Refining a nanobody against a Clostridium bornimense protein

Our target is a DUF2922 domain-containing protein from Clostridium bornimense, or possibly one domain of it.

Target sequence: MAKTLQMSFITAAGSKVSMNVPNPKDSITEEEVKTFMNLVKDKNIVETKGGDIIAIDSAKIVETSTTSLNVL

Starting nanobody: EVQLVESGGGLVQPGGSLRLSCAASGSSIIYYNMAWYRQAPGKGRELVAGIDIFGNTEYADSVKGRFTISRDNAKNTLYLQMNSLRPEDTAVYYCAFKEIQVGNDPAKDYWGQGTLVTVSS

This is the structural model for those sequences.
């Protein structure tokens, strides 16, 4: 199963943008994620189409599965 | 544009130590999952050690207990401390920075040019 950590932010233009980390370790904690997201917001060095990141929106882990069908 | 410059390779006797450095410019290393890979002649490139944006590390079984990956955010540099070197560690070592995807923009990987490590009597 493929897992992705999606960290969502709010830009100066009011839009949402996510940072996506593939294959996060199972041991990742909410505090580690929150600390990193605040660093991104406070350092403000990530460029986005909507301008500077001004706020944290949300974080989630998304898991995707794929089942191949035999159609031959 | 992120640029990576590796250094610290060379010729060393079995049992010796080397410290590889990967100096980054053009961006802060705190936004990347980072790793060292190596490629011996005639073989595929293999993961040696990795460090994620949260500081969690992983190692190939063949180097556990001998190699240590680390980073210095103030110097914007990734390191690989290699101890108890063996002839089978001989390879070109590459640092790799894996961009964290932002929005729908494709994530880019950045690679150094490689540094040769030769372990021989």
């Amino acid at each position: 199963m493929a897992k992705t950590l999606q960290m969502s932010f709010i830009t100066a233009a009011g839009s949402k943008v996510s940072m996506n980390v593939p294959n996060p370790k199972d041991s990742i904690t909410e505090e580690e994620v929150k600390t990193f997201m605040n660093l991104v917001k406070d350092k403000n060095i990530v460029e986005t189409k909507g301008g500077d990141i001004i706020a944290i929106d949300s974080a989630k882990i998304v898991e995707t599965s794929t089942t191949s069908l035999n159609v031959l | 544009e992120v640029q990576l410059v590796e250094s610290g390779g060379g010729l060393v006797q079995p049992g010796g130590s080397l410290r590889l450095s990967c100096a980054a410019s053009g961006s802060s290393i705190i936004y990347y999952n980072m790793a060292w890979y190596r490629q011996a002649p005639g073989k595929g490139r293999e993961l040696v050690a990795g460090i994620d944006i949260f500081g969690n590390t992983e190692y190939a079984d063949s180097v556990k207990g001998r190699f240590t990956i680390s980073r210095d955010n103030a110097k914007n540099t990734l390191y690989l401390q290699m101890n108890s070197l063996r002839p089978e560690d001989t390879a070109v070592y590459y640092c790799a920075f894996k961009e964290i995807q932002v929005g729908n923009d494709p994530a880019k990987d950045y690679w150094g040019q490689g540094t040769l490590v030769t372990v021989s009597s």

Every structure and binding outcome here is computed, not measured. The starting design has no reliably modelled position on the target. Residues are numbered sequentially along each chain, without an antibody scheme. Each variant changes the incumbent, the best binder so far, and replaces it only by outperforming it.

Does G103L, in CDR3, gain or lose affinity? Result: It is predicted to lose affinity. Neither the glycine nor the leucine version settles convincingly on the target, so contacts cannot tell us why.

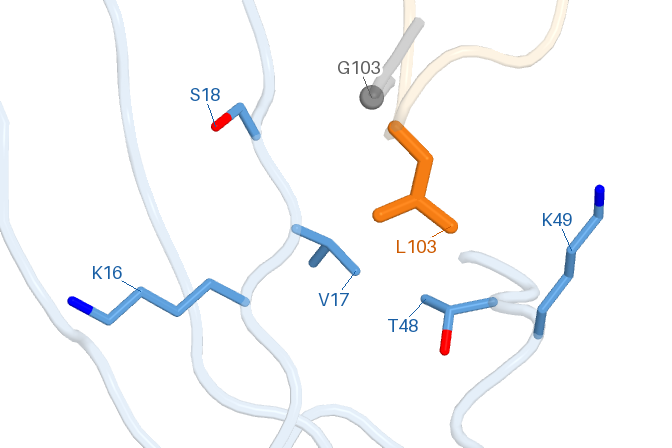
G103L near target V17, S18 and T48, with the old side chain gray, the new one orange and target residues blue. These views use one predicted model apiece and draw its polar contacts as dashes; the text follows the consensus of the predictions, so the two can differ.

Is I30F, in CDR1, expected to increase affinity? Result: Yes, an increase is expected. A credible pose appears, with the phenylalanine against target helix residues F36, L39, V40 and K43, and loop residue I45. The broad ring probably anchors the binder on this largely hydrophobic patch. This variant becomes the incumbent.

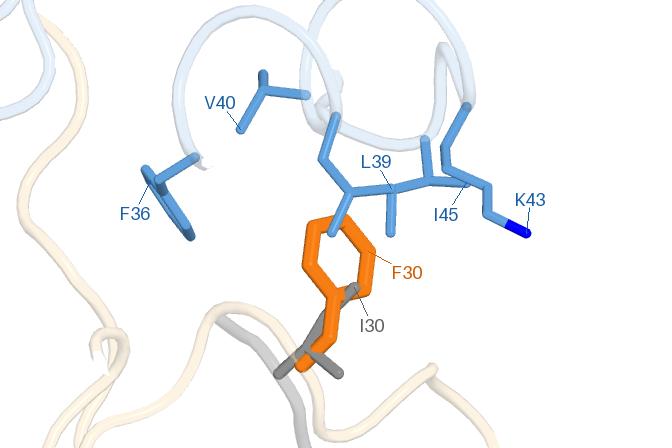
I30F with target F36, L39, V40, K43 and I45.

Are S28T and Y31N in CDR1, with D52N and I53V in CDR2, likely to gain or lose affinity? Result: A large gain is predicted. Aspartate 52 only grazed target K25, whereas asparagine hydrogen-bonds to the target backbone at N23 and P24; binder N56 also bonds to N23. Valine 53 adds target V21 to its F36 contact, and binder F54 moves from target E32 and V33 to V21 and P24. In CDR1, position 31 keeps only target I45, and position 28 has no lasting contact. A reseated CDR2 may explain the gain, though no single change can claim it. All four carry forward.

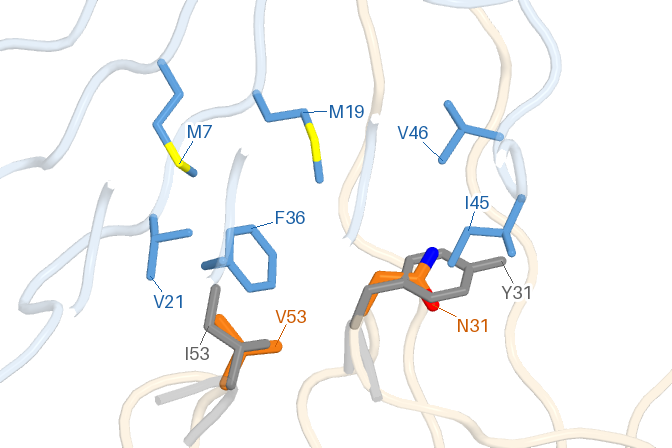
Y31N and I53V with target V21, F36, I45 and V46.

Does a variant with N31L, N52D, V53I and the CDR3 change V102I bind more or less avidly? Result: Far less avidly, by prediction. Position 52 loses its backbone bonds, plausibly because aspartate cannot donate hydrogen bonds as asparagine does. Position 53 loses target V21 and position 102 loses target V17, while leucine 31 still touches I45.

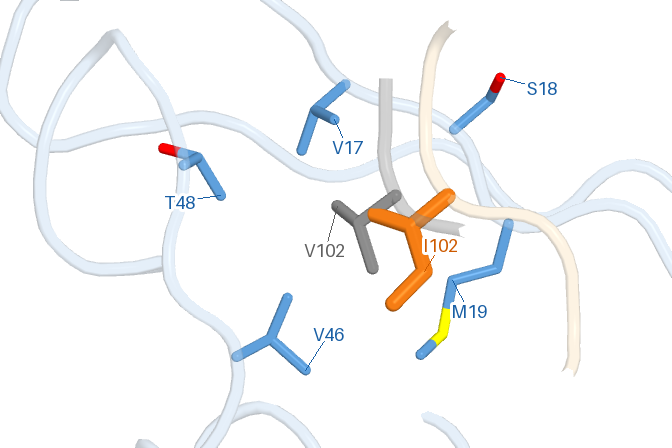
V102I with target V17, M19 and V46.

Are F30I, N52H, V53D and Q101R together positive, negative or null for affinity? Result: Strongly negative in the prediction. The binder no longer docks convincingly. Removing the ring at 30 and putting a charge against hydrophobic target V21 and F36 are both plausible causes.

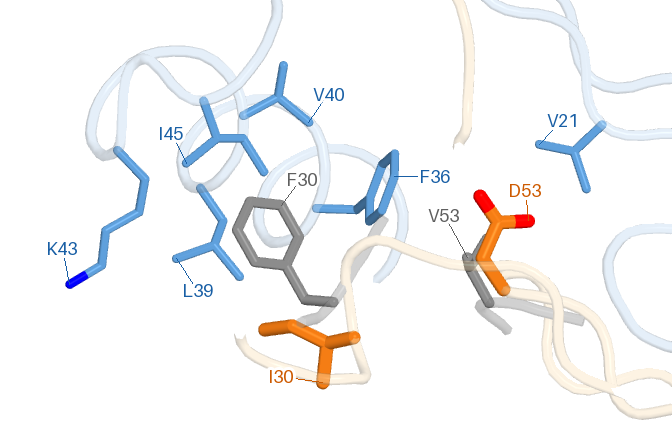
F30I and V53D, laid onto the earlier pose, with target V21, F36 and L39.

Does F30I with V53I gain or lose affinity? Result: It loses predicted affinity. Isoleucine 30 retains target F36, L39 and I45 but misses V40 and K43, so it seems to cover the patch less fully. Position 53 keeps the same partners.

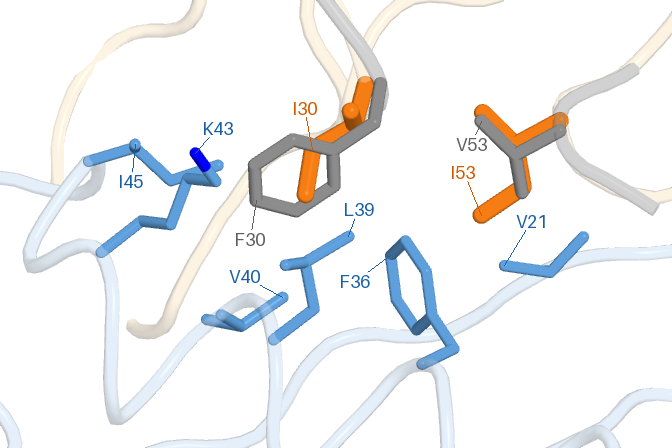
F30I and V53I with target V21, F36, V40 and K43.

Is G103D expected to increase affinity? Result: No, a large decrease is expected. Aspartate keeps glycine's backbone bond to target S18, adds further bonds there and touches V17. But binder N52 loses its backbone bonds and F30 loses target V40. A local gain may come at the expense of the other loops.

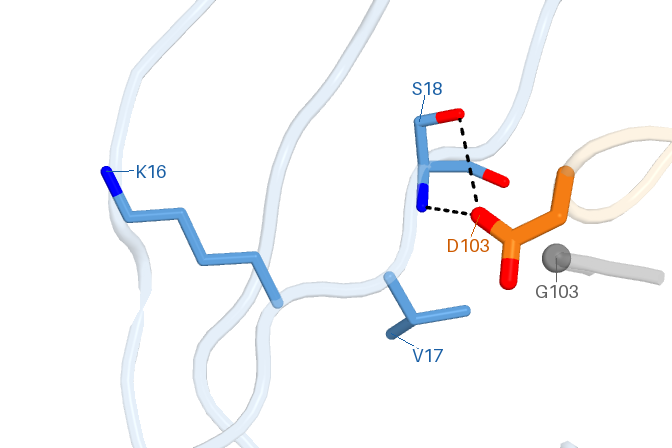
G103D with target K16, V17 and S18.

Is F30I with N31Y likely to gain or lose affinity? Result: A large loss is predicted. Tyrosine 31 reaches target V40 and K43 as well as I45, but isoleucine 30 holds only L39. A ring next door apparently cannot substitute for the one at 30.

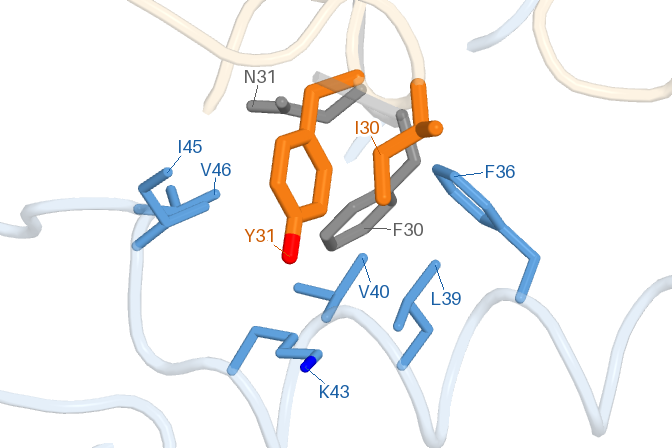
F30I and N31Y with target F36, L39, V40, K43 and I45.

Does a variant with N31V, N56A, I100M and G103L bind more or less avidly? Result: Far less avidly in the model. These positions previously engaged target I45, N23 and K25, M19, and S18, respectively. Alanine cannot make a side-chain hydrogen bond, but with no dependable pose left we cannot assign blame.

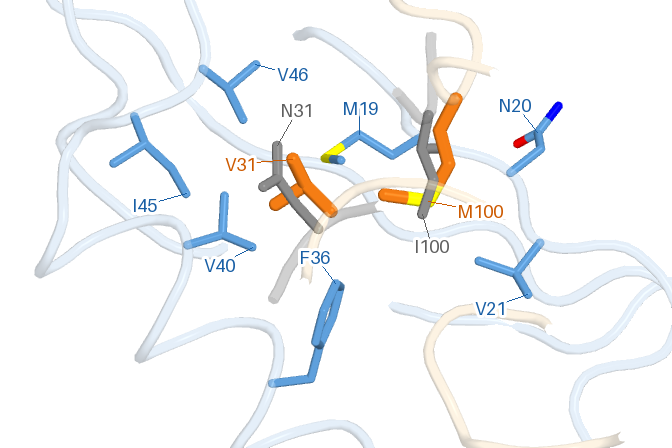
I100M and N31V with target M19, F36 and I45.

How does V53I alone rate for affinity? Result: Negative, by prediction. Both residues touch target V21 and F36, so the partners do not explain it. Perhaps the space suits valine and the extra carbon crowds it.

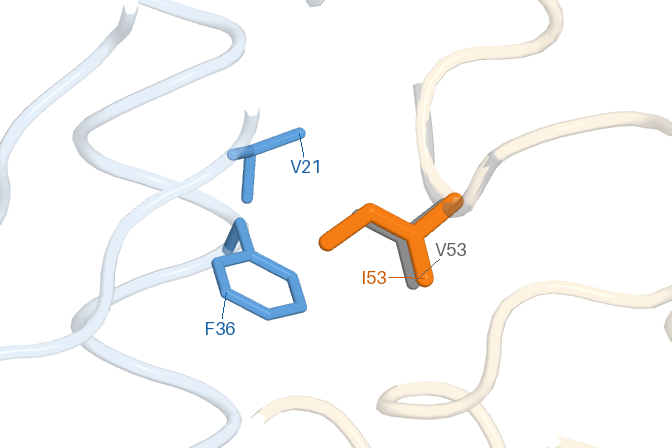
V53I with target V21 and F36.

Does I29F in CDR1, with V102S, gain or lose affinity? Result: It is predicted to gain. Position 29 has no lasting target contact either way. Position 102 trades hydrophobic contact with target V17, M19 and V46 for hydrogen bonds to the S18 backbone, taking over from binder G103. Binder I100 gains target F36, and Q101 gains V17 and a bond to the E47 backbone. CDR3 may fit the target strand better, although serine's share is not isolated. Both changes enter the incumbent.

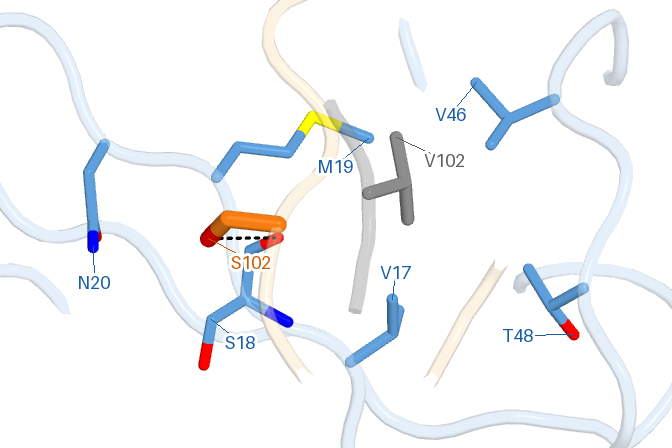
V102S with target V17, S18, M19 and V46.

Is G103D expected to increase affinity in this setting? Result: No, little change is expected, and the incumbent stays. Glycine here has no lasting contact, and aspartate bonds to target S18. Binder Q101 gains a backbone bond with target N20 but loses V17 and E47, and S102 loses its backbone pairing with S18. The trades seem to cancel: the same change can fare differently among different neighbors.

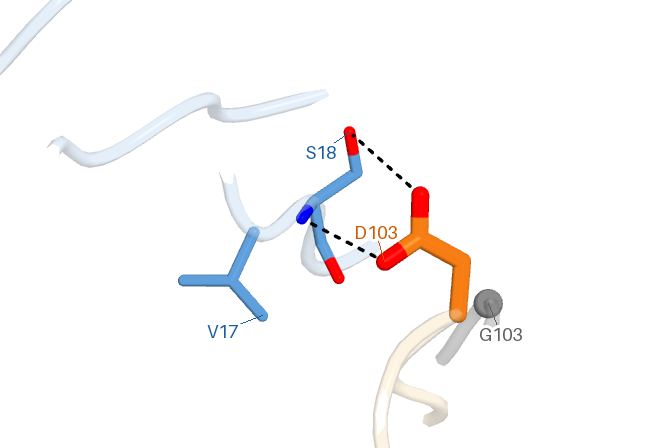
G103D with target V17 and S18.

Are F30I, V53I, S102V and the CDR3 change K108Y likely to gain or lose affinity? Result: A large loss is predicted. Position 30 again misses target V40 and K43, position 102 swaps its S18 bonds for hydrophobic contacts, and tyrosine forfeits lysine's salt bridge with target E47. Binder N52 also loses its backbone bonds, so the damage is probably shared.

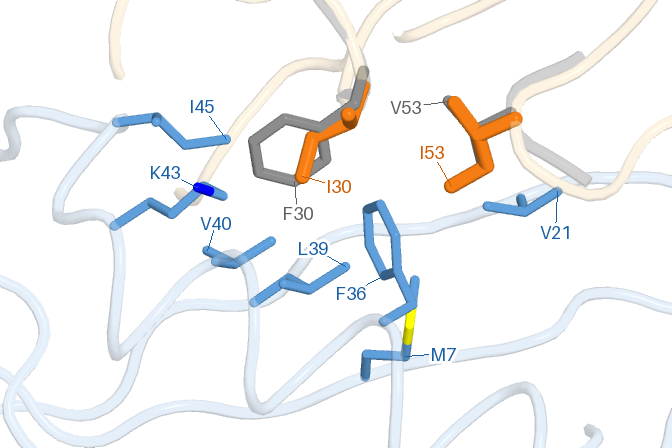
F30I and V53I with target V21, F36, V40 and K43.

Does a variant with F30L, F54L, N56K and D105P bind more or less avidly? Result: Far less avidly, the model predicts, with no trustworthy pose. Both rings go, including F54, which nestled among target L5, V21, P24, K25, I28 and F36. Lysine 56 could repel target K25, and proline replaces an aspartate that touched target T48 and bonded to the K49 backbone. Any of these could contribute.

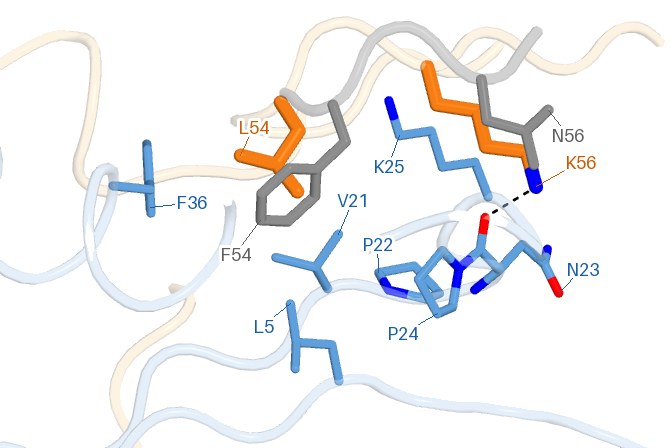
F54L and N56K with target V21, P24, K25 and F36.

How does F30M with N56D rate for affinity? Result: Strongly negative, as modelled. Methionine, like isoleucine, misses target V40 and K43. Aspartate 56 forms a salt bridge with target K25 and bonds to its backbone instead of N23's, while binder N52 loses its backbone bonds. The new charge pair apparently cannot offset these losses.

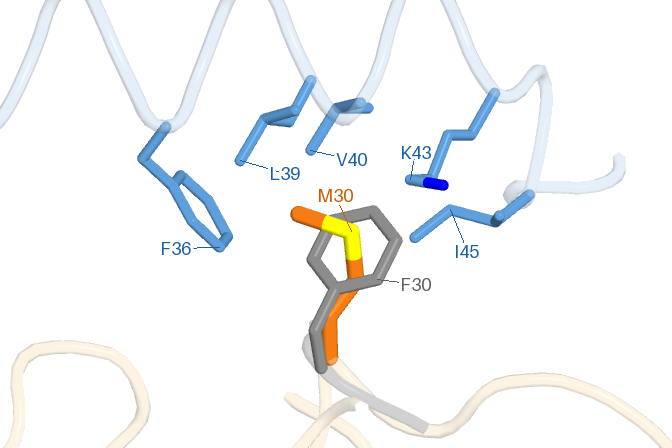
F30M with target F36, L39, V40, K43 and I45.

Do T28I, N56Q, I100V and Q101W together gain or lose affinity? Result: They lose much predicted affinity. Tryptophan 101 reaches a broad target surface, including F9, M19 and V46, but the pose shifts. Position 28 loses target I45, position 100 loses F36, and positions 52 and 56 lose their bonds to N23. The bulky ring may be displacing the binder.

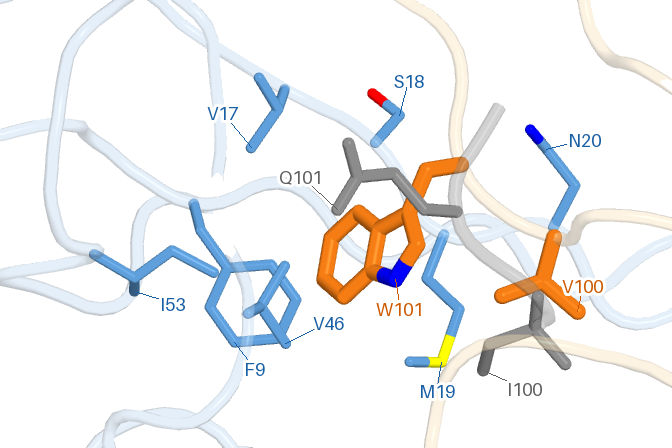
Q101W and I100V with target F9, V17, M19 and V46.

Is V53I with K108Y expected to increase affinity? Result: No, a large decrease is expected. Position 53 keeps its partners, but the salt bridge to target E47 disappears. Since V53I alone cost less on an earlier incumbent, that bridge probably matters.

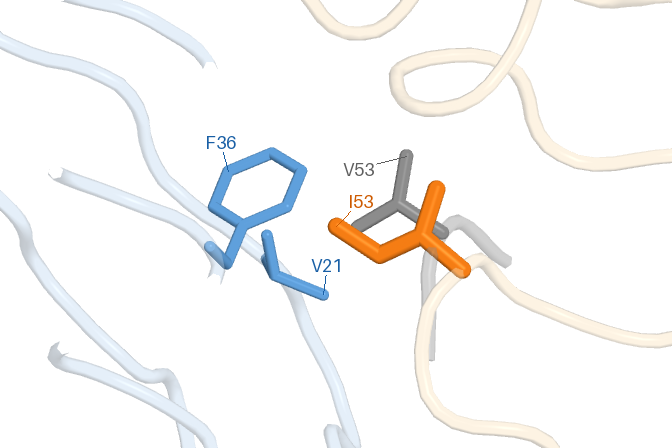
V53I with target V21 and F36.

Is D109L, in CDR3, likely to gain or lose affinity? Result: A large loss is predicted. Neither residue stays in touch with the target, yet binder Q101 loses target V17 and E47, and the backbone pairing with S18 moves from binder S102 to G103. Aspartate may help shape the loop.

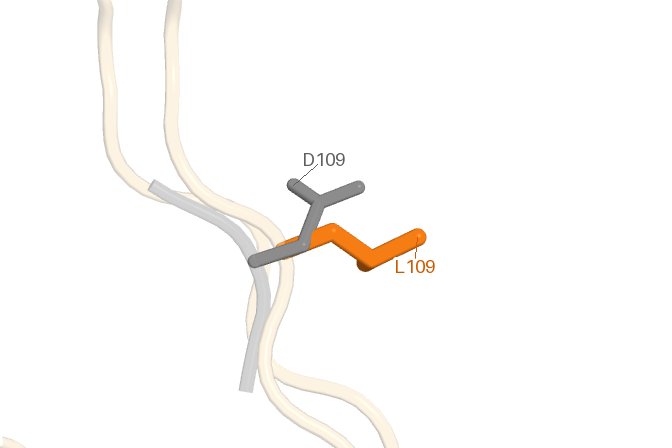
D109L, with the old binder laid onto the new pose and no target residue close enough to draw.

The best design carries S28T, I29F, I30F, Y31N, D52N, I53V and V102S. Its interface is confidently modelled, and it is predicted to bind far better than the start.

Final nanobody: EVQLVESGGGLVQPGGSLRLSCAASGSTFFNYNMAWYRQAPGKGRELVAGINVFGNTEYADSVKGRFTISRDNAKNTLYLQMNSLRPEDTAVYYCAFKEIQSGNDPAKDYWGQGTLVTVSS

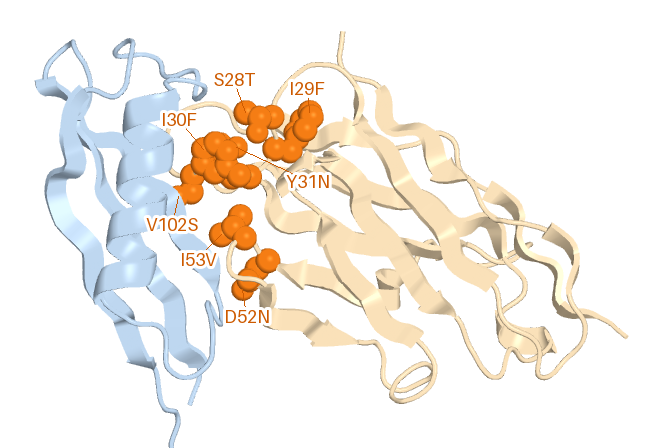
The final complex, with the target pale blue, the binder pale orange and side chains that differ from the start as orange spheres.

What does this target want? The predictions favor phenylalanine at binder position 30, covering the patch from target F36 to I45, and valine at 53 beside the F54 ring, against target V21 and F36. They favor neutral asparagines at 52 and 56, bonding to the target backbone around N23. In CDR3 they favor I100 against target M19 and F36, Q101 and S102 along the V17–S18 strand, D105 by target T48 and K49, K108 paired with target E47, and D109 supporting the loop, though most of these were tested only in combination. They disfavor non-aromatic replacements at 30, extra bulk at 53, leucine at 109, and new contacts that come at the cost of CDR2's hydrogen bonds to the target backbone.